# Fitting a minibinder to a Clostridium ComF family protein

This site poses a problem of mixed chemistry. One helix offers leucine and isoleucine side chains that favor burial, while a neighboring helix is rich in lysines, whose charges need water or a polar partner. A binder has to accommodate both surfaces at once.

Our target is a ComF family protein from Clostridium, possibly a single domain of it: MRYIIKYLINCLLEIIYPSCTNCLNCGVEESEYFLCDQCKTQLKYVGEPFLLDNNKCYSIVYYNHMIKKLVSEFKYKKNFNVGEFFSHLLYRKVVDEKIDFDYITYIPMNKSALKKREFNQCEYLAKKLSEKTGKEVIQILGKREGVKEQKTLCKSERLENIKDAFYIEINDLYLENKRILLLDDVVTSGATLLSSTKILKKYYNIDVFLLTVVKSSI

We start from this 91-residue minibinder: MSPADREIVKAGIAILQRAADFMRGINARNLEMYEAHMARFRARIAAGEISEDDLDELGPDDPTETEVARLAHNNEKNEQRLVGARALLDQ

Computed backbone of the complex, before any changes:
């Protein structure tokens, strides 16, 4: 009788809280851990961190066709099962590299883009990583609106080429000598991460570690 | 199995059936919301509100068919769980 009751309870739990049952990539093979064994072979792991202006940047997987599909499904199609997979990858990387930090921040979207897409993928991943690490998420950075979209803001007294898209959104934090983990979903040239790190370090006396899910080969 | 134990197992199976029916309803609603989101997104592409560079990030396939298959598979697994649970009454 005790084993029968356990069996029924486990059935109920699986109905209400199903494990990931289908591969995120192929959709047909069962998987305990997001991807089936065949699709897992398409993961090409980044082995070594690299430096962006003397800050360590950790990335997990190289960009390929499968990763492009998964990023698109998460970012634009709101496939939050992919978001869970990416958050798992981020957590494993933090543990395996023993990345020691105090706070998590992330690359922001400007307000108009956020209103249109209705979520920031980097914020989503930061919050999931916070749940797994117990470290607090702080929205330190803001992103300016597109310069060419508002010509009246670009004219008159001083026309200038604004190279930095980011600013300090919250400027009253006490972060002296804190270690900040800055999240982005994809790194390519590193321009976004470099620009964001420069403004963070200009305003705060902090160490910055950079973490992305995906690294483009270029 | 005793008559009392059999009634407990029947009650447990009834709970599982209600949970499976509830999840089937939730899965159907989630699919409708997802399809509505994708229809709006496709309309924005057709209206030119999303650039072709963004389209390269969307992937080649219609994700609605993949989501239909996933939800149907989940519902089928729940039916298999109910079959397994009902078989306990044959012991």

The structures are computer predictions, and every verdict on binding comes from scoring their interfaces, with nothing measured.

The binder has two helices joined by a long loop. At the start, its helices cover the target's nonpolar patch around Leu12 and Ile15, while its loop and the end of its first helix approach the target's Lys68, Tyr76 and Lys77. Every edit is to the binder, and each candidate is built on, and compared with, the running best.

## p.Leu16Gln, p.Tyr34Phe and p.Met38Pro

This candidate ranks far worse than the start. In the first helix, Leu16 originally nestles against the target's Cys11, Leu12 and Ile15, while Tyr34 grazes target Lys77 and Met38 rests on it. The candidate has no reliable placement, so we cannot read its new contacts. A polar amide in a greasy patch and a proline in a helix are both plausible causes.

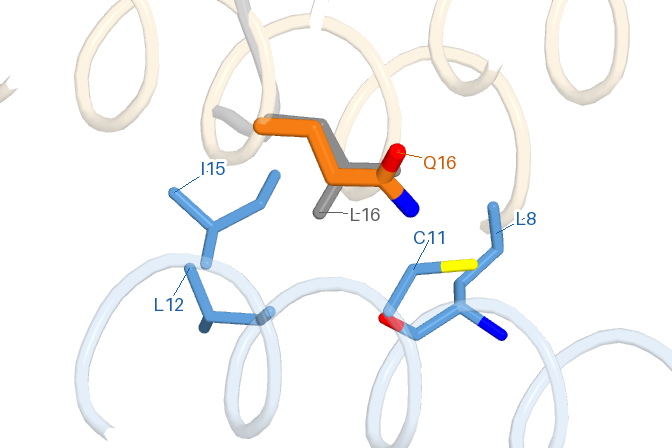
Here p.Leu16Gln is laid onto the earlier pose near target Cys11, Leu12 and Ile15, with the old side chain gray, the new one orange and target residues blue. The close-ups each come from a single predicted structure, whose polar contacts are dashed; only those that persist from model to model count as bonds in the text.

## p.Ala20Ser and p.Tyr34Asp

The ranking is essentially unchanged. Ser20 skims target Ile15, as alanine does, and Asp34 gives up the tyrosine's faint touch on target Lys77. The pose shifts, bringing binder Arg70 onto target Gly27 and taking binder His37 off target Lys78. Both edited positions seem peripheral, and we keep the starting design.

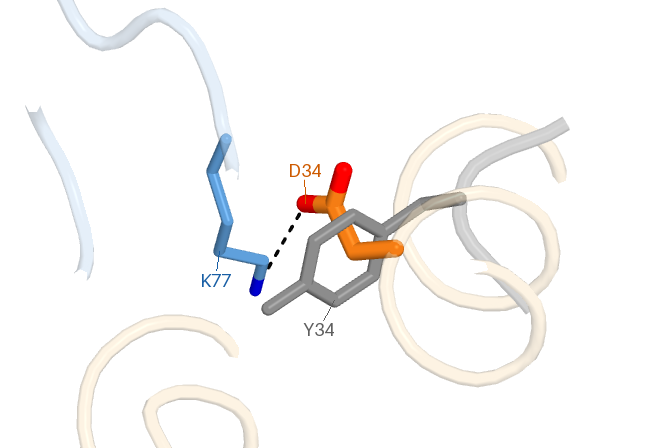
The edit p.Tyr34Asp is shown with target Lys77.

## p.Ala69Gly and p.His73Gln

Predicted binding stays about level. In the second helix, His73 lies against target Asn22 and Glu30 and hydrogen-bonds to the latter; glutamine bonds to Asn22 instead. Position 69 only brushes Asn22 with either residue. One polar contact apparently substitutes for another, and neither edit is kept.

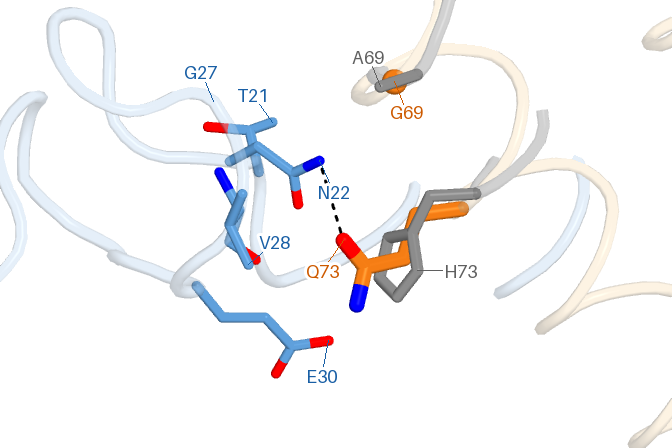
The edits p.His73Gln and p.Ala69Gly appear near target Asn22 and Glu30.

## p.Leu16Phe, p.Asp56Ser and p.Gln91Glu

We get a candidate expected to be a much weaker binder. No dependable pose replaces the one in which Leu16 fits the nonpolar patch, Asp56 makes a backbone hydrogen bond with target Lys68, and terminal Gln91 grazes target Ile4. Phenylalanine is hydrophobic but may be too bulky here. Both Leu16 replacements accompany a lost pose, which suggests that leucine's shape matters, though neither is tested alone.

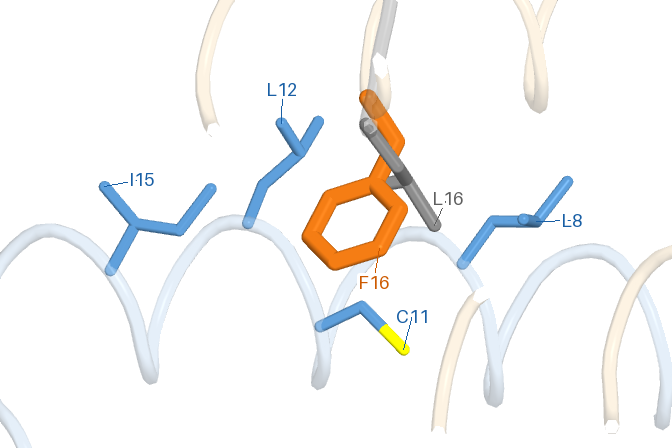
The edit p.Leu16Phe is drawn with target Leu8, Cys11, Leu12 and Ile15.

## p.Met23Lys and p.Asp56Glu

This pair ranks about the same as the start. Met23, in the first helix, leans on target Ile15, whereas lysine only skims Ile15 and Ile16. In the loop, Glu56 loses the backbone bond with target Lys68, while binder Asp53 gains contact with target Lys151. The losses may be minor or offset, and the start remains the running best.

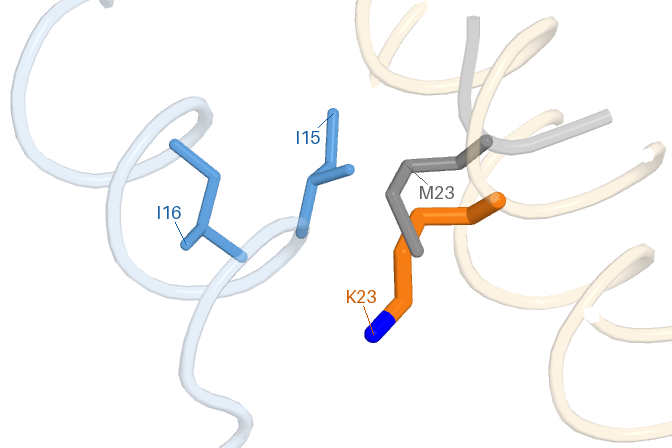
The edit p.Met23Lys sits beside target Ile15 and Ile16.

## p.Met38Asp and p.Asp54Ile

Expected affinity hardly moves. Asp38 turns methionine's packing on target Lys77 into a salt bridge, and loop residue Ile54 settles against target Tyr76, which aspartate scarcely reaches. Binder Glu57 also gains contacts with target Lys68 and Ser72. However, binder Arg42 now approaches the like charge of target Lys77, perhaps cancelling the gains. We leave these edits behind.

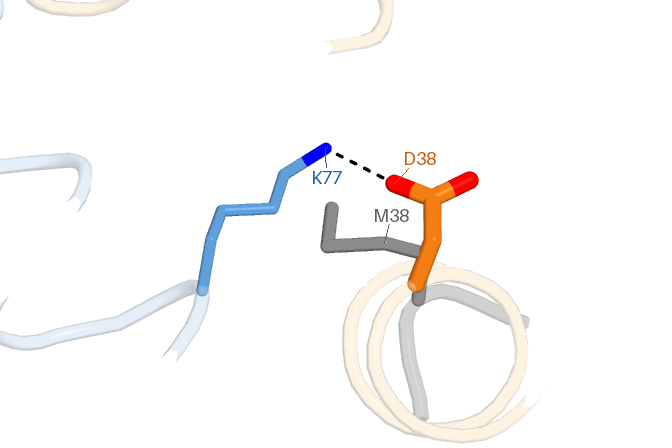
The edit p.Met38Asp is shown with target Lys77.

## p.Asp53Phe and p.Arg81Trp

Together these edits are predicted to strengthen binding greatly. Asp53 has no stable partner, but Phe53 makes a backbone hydrogen bond with target Tyr63. In the second helix, Trp81 gives up arginine's salt bridge to target Glu14 and lies against Cys11 and Glu14.

The pose also shifts. Binder Glu52 and Asp54 gain backbone bonds with target Lys68, and Leu55 meets target Tyr63, while Met38 and Pro63 lose their packing on target Lys77. The reseated loop may explain the gain, though we cannot separate the edits. This becomes the running best.

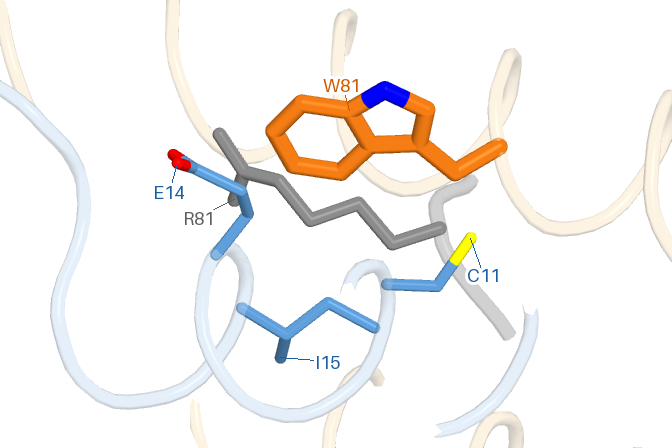
The edit p.Arg81Trp is drawn with target Cys11, Glu14 and Ile15.

## p.Phe41Arg, p.Gly59Ser and p.Asp62His

The candidate is superior by the score, and all three edits carry forward. Loop positions 59 and 62 keep their backbone bonds with target Lys77, and binder Leu58 gains packing on target Glu73. Yet Arg41 puts a positive charge near target Lys68, which phenylalanine only grazes. Binder Asp54 and Pro60 also lose backbone bonds, and Glu65 loses a salt bridge to target Lys69. The contacts do not readily explain this improvement.

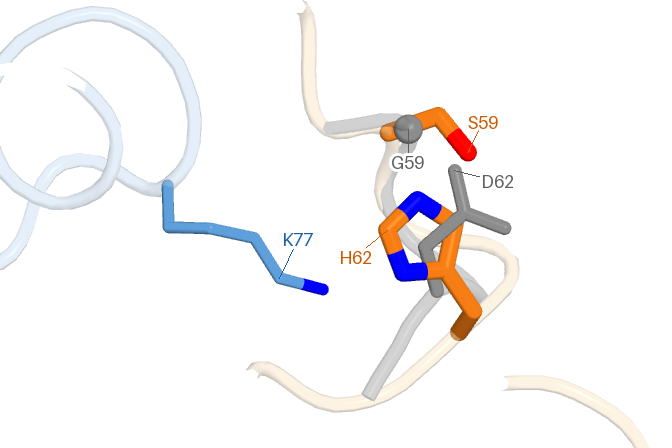
The edits p.Gly59Ser and p.Asp62His appear beside target Lys77.

## p.Glu52Asn, p.Asp56Ser and p.His73Val

This combination is expected to reduce affinity sharply. Glu52 and Asp56 have backbone bonds with target Lys68 and Ser72, respectively, and their replacements hold no lasting contact. Val73 still touches target Val28, as histidine does in this pose. Binder Phe53 and Leu55 both lose target Tyr63, and a new salt bridge from binder Lys77 to target Glu30 does not compensate. Removing acids beside a lysine-rich helix may loosen the loop.

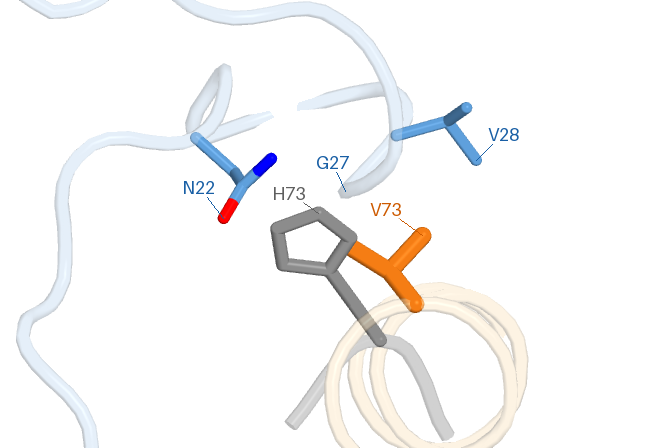
The edit p.His73Val is shown with target Asn22, Gly27 and Val28.

## p.Asp56Asn, p.Arg70Glu and p.His73Phe

Against the running best, this candidate is far inferior by the score. The edited positions keep their partners: Asn56 bonds through the backbone with target Ser72, Glu70 rests on target Gly27, and Phe73 on target Val28. Elsewhere, binder Leu55 trades target Tyr63 for Tyr76, and Val9 leaves target Met1. Altered charge or bulk may displace the binder, but the cause is unresolved.

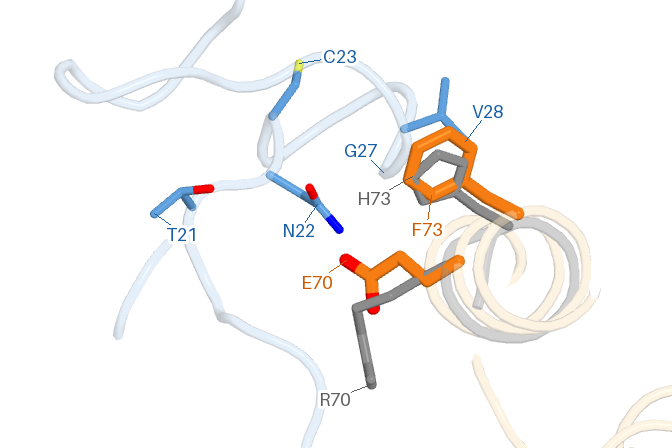
The edits p.Arg70Glu and p.His73Phe are drawn near target Asn22, Gly27 and Val28.

## p.Asp5Glu and p.Phe53Leu

There is no real change in rank. Glu5, early in the first helix, touches target Met1 as aspartate does, and Leu53 preserves the backbone bond with target Tyr63. An aromatic ring therefore seems unnecessary at position 53. The running best stays as it is.

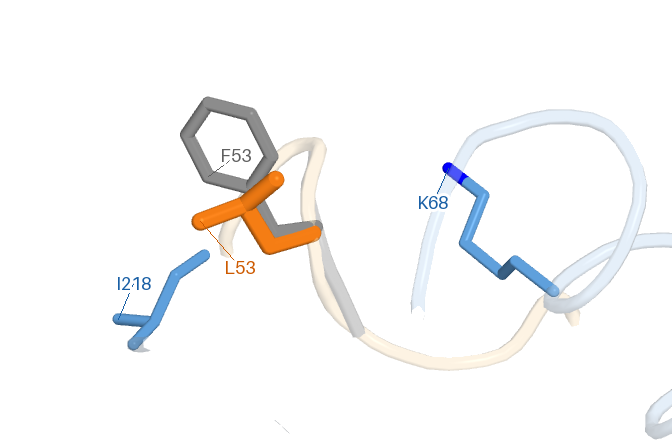
The edit p.Phe53Leu appears with target Lys68 and Ile218.

## p.Ala20Ile, p.Glu57Ala and p.Pro63Lys

These edits are predicted to weaken binding substantially. Ile20 makes fuller contact with target Ile15, but Ala57 loses glutamate's salt bridge to target Lys151 and most of its packing on Tyr76. Lys63 drops proline's slight touch on target Lys77, and binder Leu58 leaves target Glu73. Trimming an acid and adding a base plausibly suits this positive surface poorly, although Ile20 could also contribute.

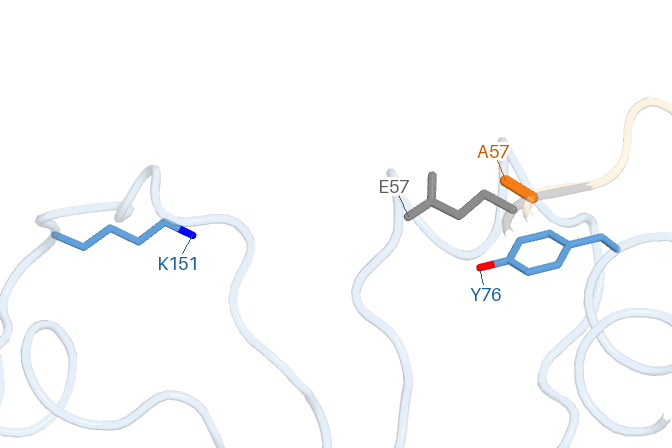
The edit p.Glu57Ala is shown with target Tyr76 and Lys151.

## p.Leu71Glu and p.Trp81Arg

The candidate ranks better and becomes the running best. Restored Arg81 gives up tryptophan's contact with target Tyr7, keeps Cys11 and Glu14, and regains the salt bridge to Glu14. Position 71, in the same helix, has no stable target partner before or after. The charge pair is the likelier explanation, though Glu71 may act indirectly. This also suggests that the earlier large gain owes more to Phe53 than to Trp81.

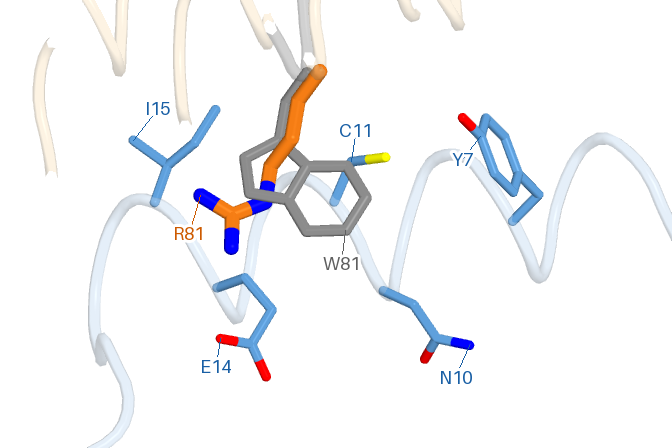
The edit p.Trp81Arg is drawn with target Tyr7, Cys11 and Glu14.

## p.Ala20Ile and p.Asp56Tyr

This one ranks far worse, despite added contacts. Ile20 again presses on target Ile15. Tyr56 keeps the backbone bond with target Ser72, lies against His65 and Lys68, and hydrogen-bonds to His65. But binder Phe53 now packs on target Tyr63 without its backbone bond, and Leu55 leaves target Lys68. Either larger side chain may push the binder out of register, and the lost negative charge may matter too.

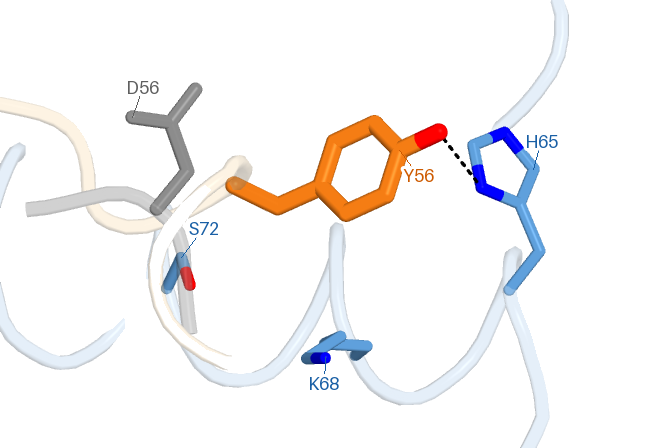
The edit p.Asp56Tyr appears with target His65, Lys68 and Ser72.

## p.Phe53Tyr and p.Glu57Gly

The result is expected to be a considerably weaker binder. Tyr53 only grazes target Tyr63, losing the backbone bond, and Gly57 abandons target Tyr76. Binder Asp56 also loses its bond with target Ser72. Glycine's flexibility could unsettle the loop, though the added hydroxyl may share responsibility.

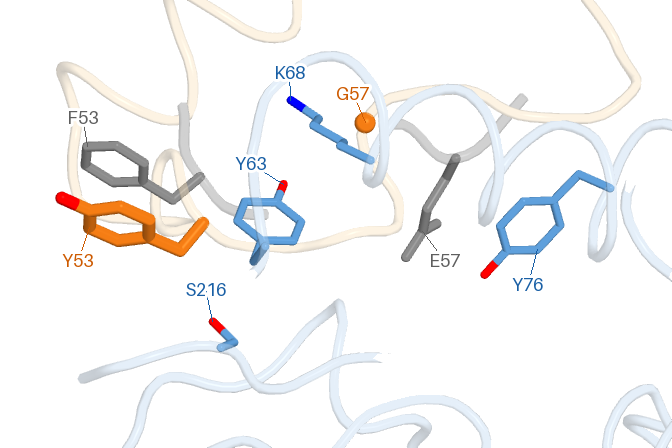
The edits p.Phe53Tyr and p.Glu57Gly are shown near target Tyr63, Lys68 and Tyr76.

## What this target wants from a binder

The overall best carries p.Phe41Arg, p.Asp53Phe, p.Gly59Ser, p.Asp62His and p.Leu71Glu, with Arg81 restored. It ranks far better than the start, and its interface is predicted with confidence.

Its sequence is: MSPADREIVKAGIAILQRAADFMRGINARNLEMYEAHMARRRARIAAGEISEFDLDELSPDHPTETEVAREAHNNEKNEQRLVGARALLDQ

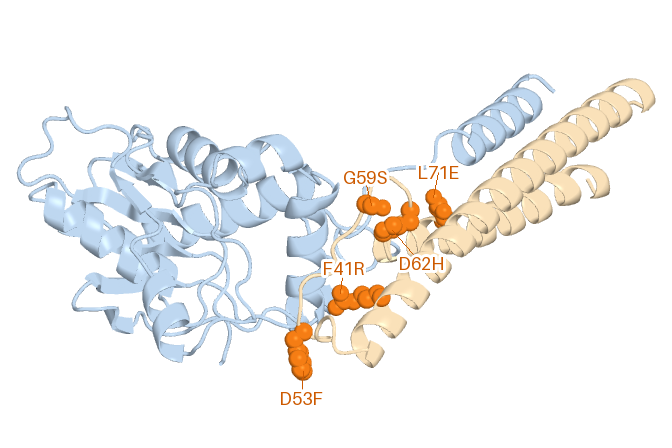
The whole final complex shows the target in pale blue, the binder in pale orange and side chains differing from the start as orange spheres.

On the nonpolar patch, the predictions favor aliphatic binder side chains: Leu16 against target Cys11, Leu12 and Ile15, supported by Ile15 and Leu88 of the binder. Position 20 appears best kept small, and Arg81 supplies a charge partner for target Glu14. Binder Arg70 and His73 rest on target Gly27 and Val28, while Thr64 and Thr66 hydrogen-bond to target Glu73.

Along the lysine-rich helix, they favor a loop held by backbone bonds, from binder positions 52, 53, 56, 59 and 62 to target Lys68, Tyr63, Ser72 and Lys77. That loop does best with phenylalanine or leucine at 53, leucines packing at 55 and 58, and acids at 52, 56 and 57.

Because the edits come in groups, the cautions remain inferences. The predictions argue against removing those acids, replacing Leu16 with a polar or aromatic residue, enlarging position 20, making position 73 hydrophobic, or putting proline in the first helix. Above all, they favor keeping the loop seated over adding contacts that disturb it.